The chemical problem at this site on bacterial thioredoxin was how to hold a surface made largely of rings, greasy side chains and backbone, with an aspartate to one side. An antibody Fv had to complement both the nonpolar patches and the polar groups among them. Everything said here about structure and binding came from computation, and none of it from measurement.

The target sequence was: MVIKITSVEQFDELINKNKVLVDFYADWCPPCRMIAPILEDVAKEVNNGVVIAKVDVDAHGSIAGRYNIFSIPTMILFEKGKEVRKQVGILPKDRLIAFIG

The starting antibody was: VH: DVQLQESGPSLVKPSQTLSLTCSVTGDSITNDNWSWIRKFPGNRLEYMGFVTPRGVVFYNPSLKSRISITRDTSKNQYYLDLNSVTTEDTATYYCANTDDGYWGQGTLVTVSA VL: DIVLTQSPATLSVTPGNSVSLSCRASQSIFNFLHWYQQKSHESPRLLIKYASELVSGIPSRFSGSGSGTDFTLSINSVETEDFGMYFCQQRYTAMSTFGGGTKLEIK

Structure prediction before any mutation:
Amino acid sequence: MVIKITSVEQFDELINKNKVLVDFYADWCPPCRMIAPILEDVAKEVNNGVVIAKVDVDAHGSIAGRYNIFSIPTMILFEKGKEVRKQVGILPKDRLIAFIG
Amino acid sequence: DVQLQESGPSLVKPSQTLSLTCSVTGDSITNDNWSWIRKFPGNRLEYMGFVTPRGVVFYNPSLKSRISITRDTSKNQYYLDLNSVTTEDTATYYCANTDDGYWGQGTLVTVSA
Amino acid sequence: DIVLTQSPATLSVTPGNSVSLSCRASQSIFNFLHWYQQKSHESPRLLIKYASELVSGIPSRFSGSGSGTDFTLSINSVETEDFGMYFCQQRYTAMSTFGGGTKLEIK
């Protein structure tokens, strides 16, 4: 399941304890809606220590600012609390699975 | 009937701050994204930044150290400040909602000694 | 950065003839491309949304096509009021970019 972030504290705990793919999105962003079902499909296929989460940049501007989110959609892979890879735009399912690694 | 209107000075000296106001009528600025866009001599358009319904601001990285976008929801206005201007900042400045195709009339700002 | 390349830079046409304007993206932007017209001393006017969706109130002689990286704005039987600048804008990312424009002028 894709976890919707509701607080900075939840976000920080999640990225420090897990390998996390984070989708930075907003409800007013049509390309972001296109990626949502792809993320749900990927969440069903990835196992063991990989978490899929999403951050609404309009609700959590402070998190978006921390990672220099200049545009959406943006995906960031976190490992051990650190940004490992960043991708702006939409990836199809196979490429998104490869992005996670 | 959404309408946008830019206001502010047409002449700014180098090293000063360019400050513009966008007045919006026909909709609340808390209902959508509101942008600043400029058109240089030679017709090149540059998307400068925008403010979201909840007041989060996104800036073009090329301008990040110099640009500030703010808003006043009680006046239904949002603002552009561009610091440390040079003659290369001479352009026509637009406020806009590009998702729905609403643009102000544009205001020419000349940066000159 | 997503670069939009418009061609030709200038297109001269006799009214009544049809034209096509090109916009090419440096990467796939799916159908997230808009077309604008800007006449002298006017604000940009949105013509086409999402590559092919004609905006309400825009004449049907305007149409858009393409997806991915290659996009076309077509004007069937150009009228004198159609002369001016045409820009494409990608809306694939929220911090969008514009093409360099095509000037449509009378031949």

Numbering ran sequentially along each chain. Antibody residues are labelled heavy or light, and the others belong to thioredoxin. In the starting model, the heavy chain gathered around Trp28 and Asp58 and reached Phe70, while the light chain covered Pro30, Pro31, Met34 and Ile90 and hydrogen-bonded to Ser71 and Ile72. Each variant was compared with the parent sequence, meaning the best design up to that point.

As a variant of the parent sequence, light Tyr92Phe was predicted to be about an equally effective binder. This CDR-L3 tyrosine had rested against Gly89 and Ile90 and hydrogen-bonded to the Ile90 backbone. Phenylalanine kept the packing without the bond, suggesting that the hydroxyl added little. The tyrosine stayed.

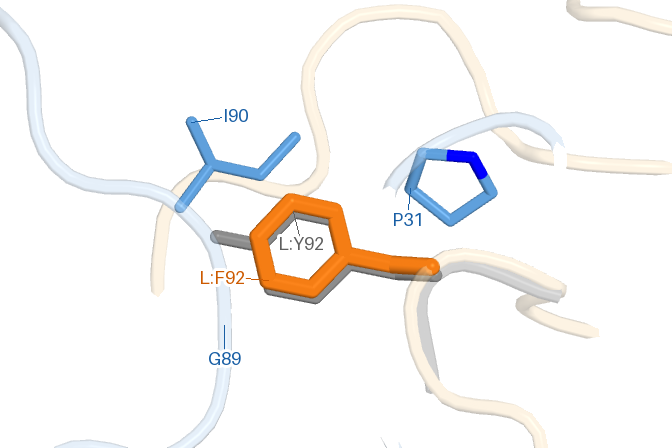
Light Tyr92Phe near Pro31, Gly89 and Ile90, with the old side chain gray, the new one orange and the target's residues blue. The close-ups each come from a single predicted structure, whose polar contacts are dashed; the text follows the consensus of the predictions, so the two can differ.

For light Phe32His, the prediction amounted to a major setback. In CDR-L1, the phenylalanine had lain against Pro30, Pro31 and Met34, and with histidine no reliable complex emerged. A smaller, polar ring probably made a poor cover for that hydrophobic patch.

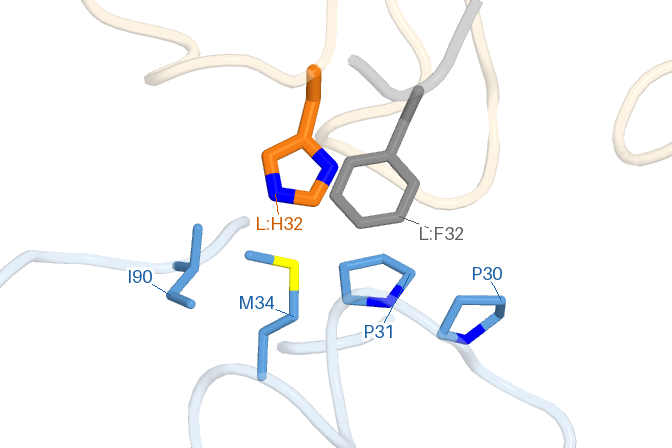
Light Phe32His beside Pro30, Pro31 and Met34.

Heavy Val56Lys was computed to bind much more weakly. The CDR-H2 valine had fitted against Asp58 and Gly61. A lysine near an aspartate might sound attractive, but the model could no longer place the antibody with confidence, perhaps because the spot called for a short side chain.

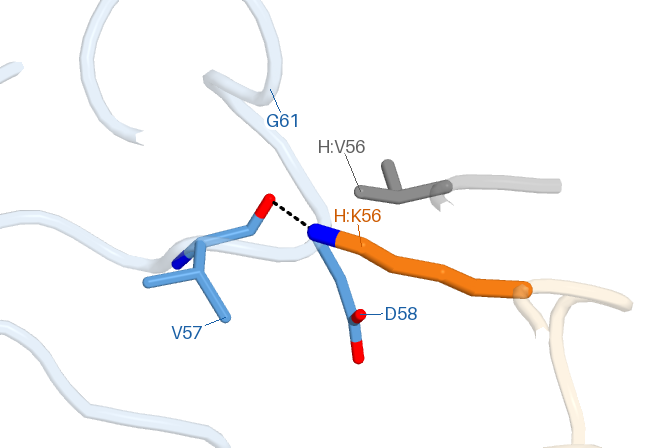
Heavy Val56Lys beside Val57, Asp58 and Gly61.

The calculation placed heavy Val56Arg far below the parent sequence. Again, valine's fit against Asp58 and Gly61 gave way to an uncertain binding mode. Evidently a nearby acid was not enough to make a long cation welcome.

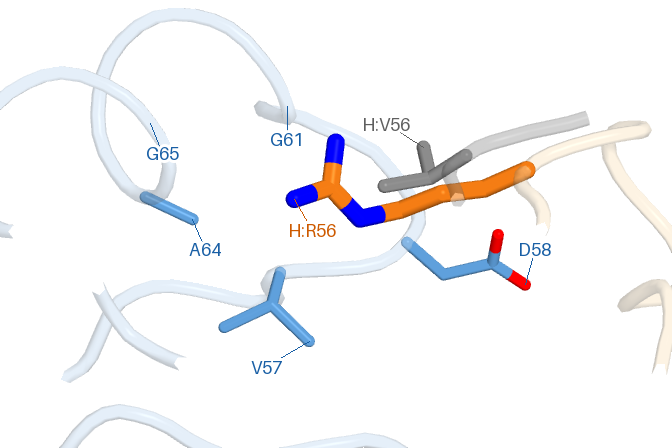
Heavy Val56Arg with Asp58, Gly61, Ala64 and Gly65.

With light Ala94Leu, the modelled grip on the target neither tightened nor loosened appreciably. This CDR-L3 alanine had touched Trp28 and used its backbone to hydrogen-bond with Ser71 and Ile72. Leucine lost those bonds but lay against all three residues and Phe70. Elsewhere, heavy Thr52 gained packing with Asp58 and light Tyr50 with Pro30, while heavy Phe58 left Ile69 and Phe70, and heavy Pro61 left Phe70. Gains and losses apparently cancelled, and alanine remained.

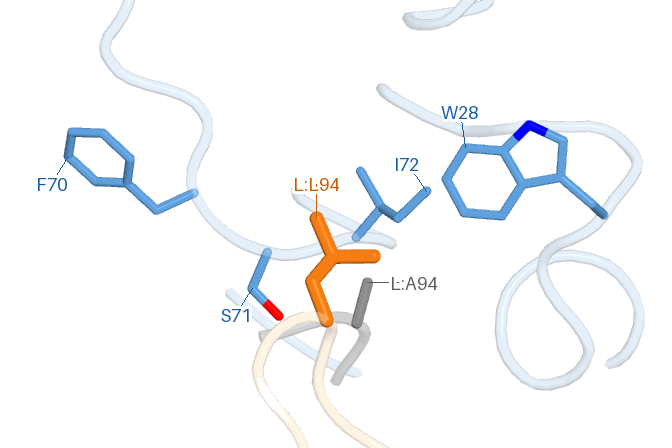
Light Ala94Leu among Trp28, Phe70, Ser71 and Ile72.

Heavy Thr52Arg was predicted to be a weaker binder than the parent sequence. The CDR-H2 threonine had both touched Trp28 and hydrogen-bonded to Asp58. Arginine made a salt bridge with Asp58 and a hydrogen bond to the Asp27 backbone, and heavy Phe58 gained contact with Ser71 and Ile72. But Trp28 lost touch with this position and with heavy Asn33, Phe50 and Pro53. The salt bridge seemingly could not pay for dismantling the tryptophan's cradle.

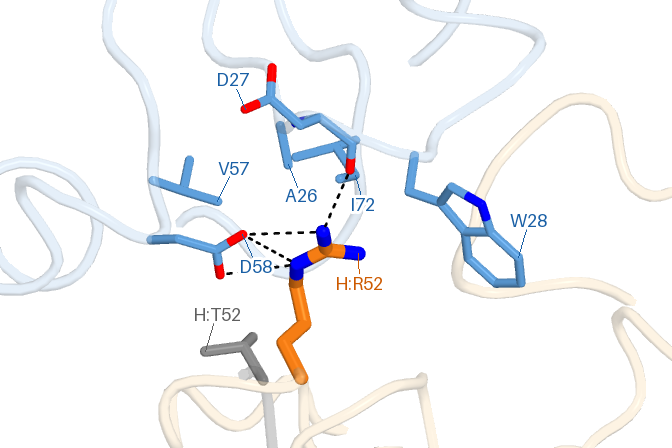
Heavy Thr52Arg near Asp27, Trp28 and Asp58.

The computed verdict on light Phe32Ser was a severe setback, with no dependable structure for the complex. Small, polar serine presumably could not replace the ring's coverage of Pro30, Pro31 and Met34.

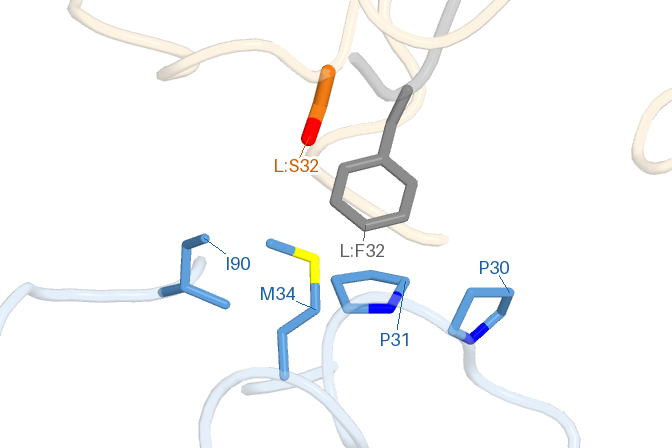
Light Phe32Ser facing Pro30, Pro31 and Met34.

For heavy Val56His, the calculation gave weaker binding. Histidine still reached Gly61 but lost valine's contact with Asp58. Taken with lysine and arginine, this suggested a preference for something compact and nonpolar.

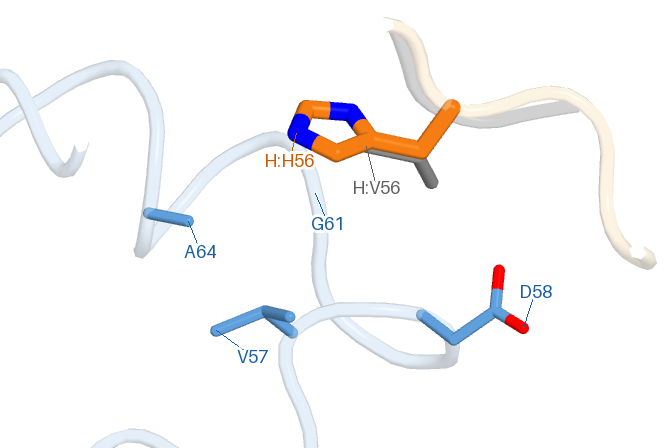
Heavy Val56His near Val57, Asp58 and Gly61.

Heavy Asn33Phe ranked far below the parent sequence in predicted binding. The CDR-H1 asparagine had sat against Trp28, and replacing it left the binding mode unresolved. Aromatic rings often pair well, but there may have been too little room for one here.

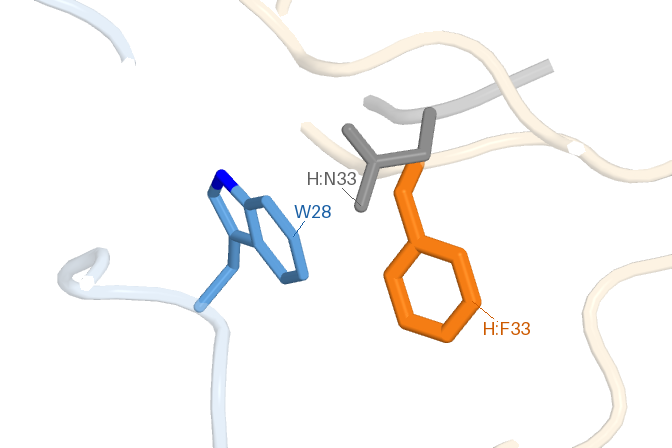
Heavy Asn33Phe next to Trp28.

With heavy Thr52His, the modelled grip loosened sharply, and no trustworthy arrangement was found. Like arginine, histidine was probably too large to serve both Trp28 and Asp58 as threonine had.

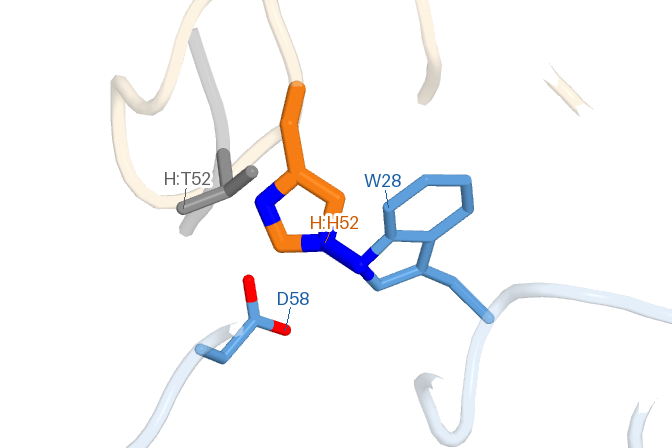
Heavy Thr52His with Trp28 and Asp58.

Light Phe32Trp was expected to be a far weaker binder. Despite being aromatic, tryptophan gave no convincing replacement for the complex in which phenylalanine met Pro30, Pro31 and Met34. With smaller and larger substitutes both faring badly, the patch seemed to select for shape as well as hydrophobicity.

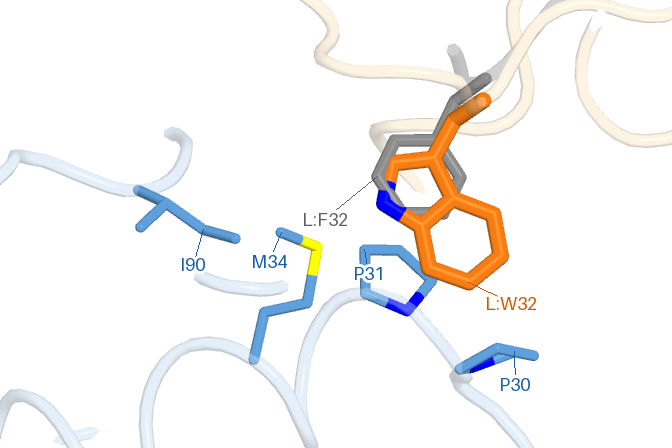
Light Phe32Trp alongside Pro30, Pro31 and Met34.

For light Tyr92Leu, the prediction was an improvement. Leucine kept the contact with Ile90, giving up Gly89 and the hydrogen bond, while light Met95 settled against Ser71. Since phenylalanine had changed little, removing the hydroxyl was unlikely to be the whole explanation. A smaller, branched side chain may have let CDR-L3 seat better. This variant became the parent sequence.

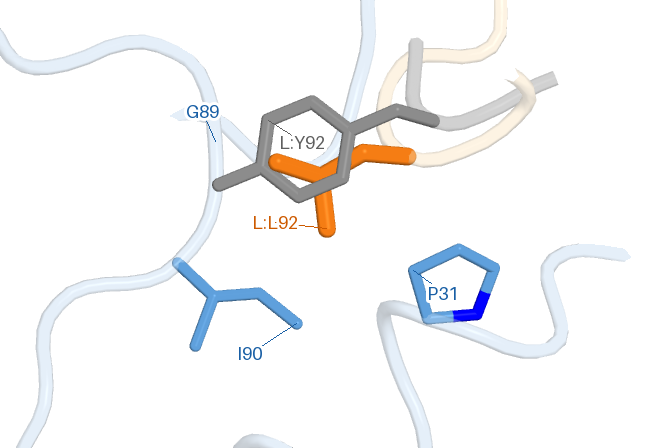
Light Tyr92Leu near Pro31, Gly89 and Ile90.

Light Tyr50His was computed to bind more weakly than that new parent sequence. The CDR-L2 tyrosine had only grazed Pro30, and histidine made no lasting contact with the target. So small a change in contacts did not readily explain the loss.

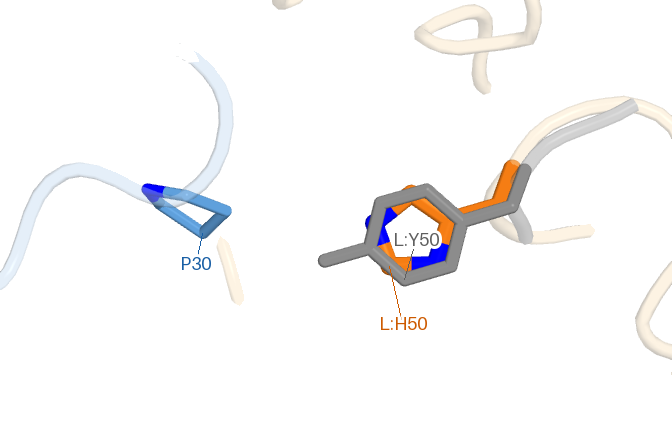
Light Tyr50His near Pro30.

The calculation placed heavy Asn33Pro above the parent sequence. Proline met Trp28 just as asparagine had, so no new partner accounted for the gain. Its compact, nonpolar ring may have suited the indole better, or steadied CDR-H1. The mutation joined light Leu92 in the parent sequence.

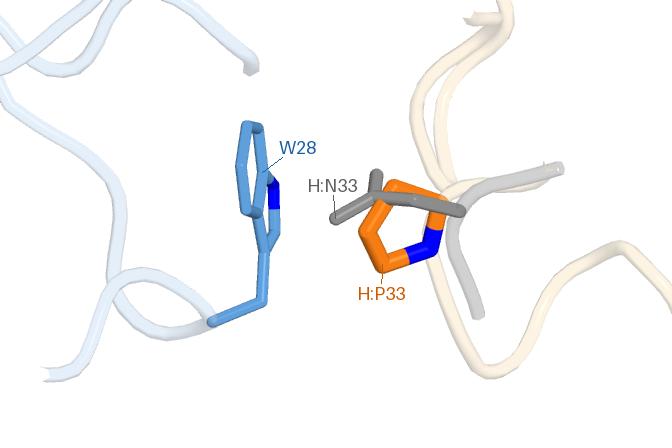
Heavy Asn33Pro beside Trp28.

With light Thr93Arg, the predicted grip loosened greatly. This CDR-L3 threonine had leaned on Val88, and arginine kept that contact while adding a hydrogen bond to the Val88 backbone. The contacts left the result unexplained, although confining a long, charged side chain could have been costly.

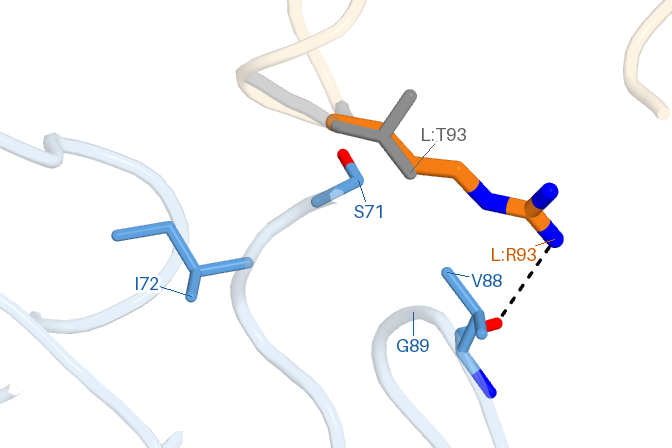
Light Thr93Arg with Ser71, Ile72, Val88 and Gly89.

As a variant of the parent sequence, heavy Pro33Trp was modelled as a much weaker binder. Tryptophan still touched Trp28, so simply making the contact was not sufficient. Together with phenylalanine at this position, it pointed to limited space for bulky rings.

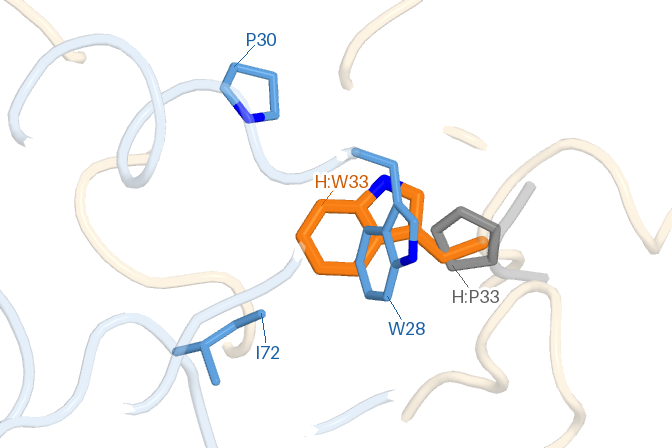
Heavy Pro33Trp near Trp28, Pro30 and Ile72.

Heavy Arg54Asn came out as an essentially neutral change in predicted binding. The CDR-H2 arginine had lain against Asp58 and Ala59, hydrogen-bonding to Asp58 through its own backbone. Asparagine kept the Asp58 interactions, lost Ala59 and added a bond to the Asp58 backbone. The positive charge therefore seemed dispensable, but with no clear gain, arginine stayed.

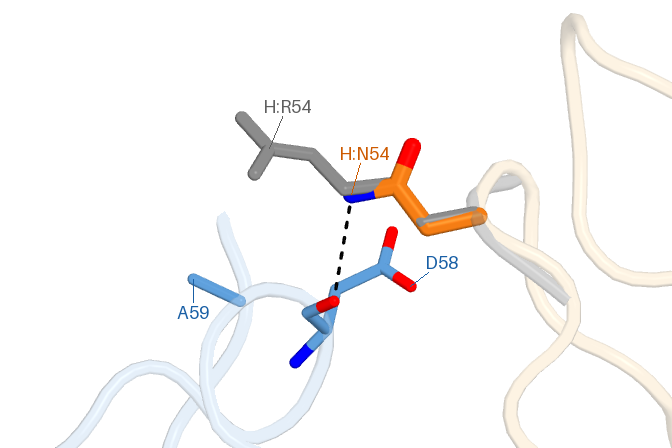
Heavy Arg54Asn beside Asp58 and Ala59.

The best design overall carried light Tyr92Leu and heavy Asn33Pro. It was predicted to bind far better than the starting antibody, with a confidently modelled interface.

Its sequence was: VH: DVQLQESGPSLVKPSQTLSLTCSVTGDSITNDPWSWIRKFPGNRLEYMGFVTPRGVVFYNPSLKSRISITRDTSKNQYYLDLNSVTTEDTATYYCANTDDGYWGQGTLVTVSA VL: DIVLTQSPATLSVTPGNSVSLSCRASQSIFNFLHWYQQKSHESPRLLIKYASELVSGIPSRFSGSGSGTDFTLSINSVETEDFGMYFCQQRLTAMSTFGGGTKLEIK

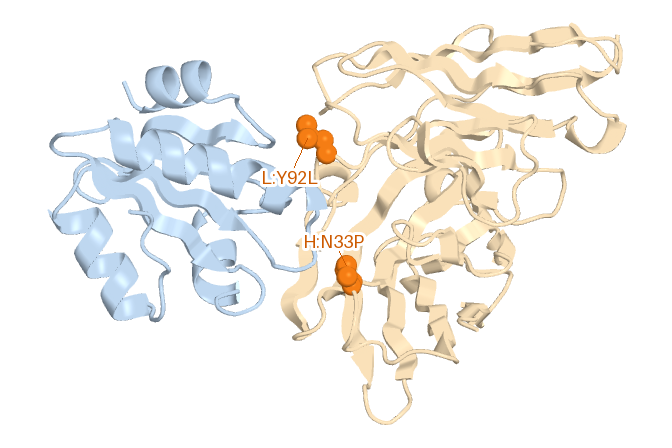
The whole final complex, with thioredoxin pale blue, the antibody pale orange and the side chains that differ from the start as orange spheres.

So what did this target want? The predictions favored a close-fitting cradle for Trp28, with proline at heavy 33 and threonine at heavy 52, alongside heavy Phe50 and Pro53. They favored compact valine at heavy 56 against Asp58 and Gly61, phenylalanine at light 32 over Pro30, Pro31 and Met34, and leucine at light 92 against Ile90. Light Thr93 and Tyr50 were best left in place, while light 94 tolerated leucine and heavy 54 tolerated asparagine. Heavy Phe58 near Phe70 and light Phe30 near Met34 also supported the modelled interface, though neither was varied.

The things to avoid were bulky aromatics at heavy 33, larger side chains at heavy 52, polar or oversized replacements at light 32, and long cations at heavy 56 or light 93. Across these predictions, a snug, largely nonpolar fit counted for more than an added hydrogen bond or salt bridge.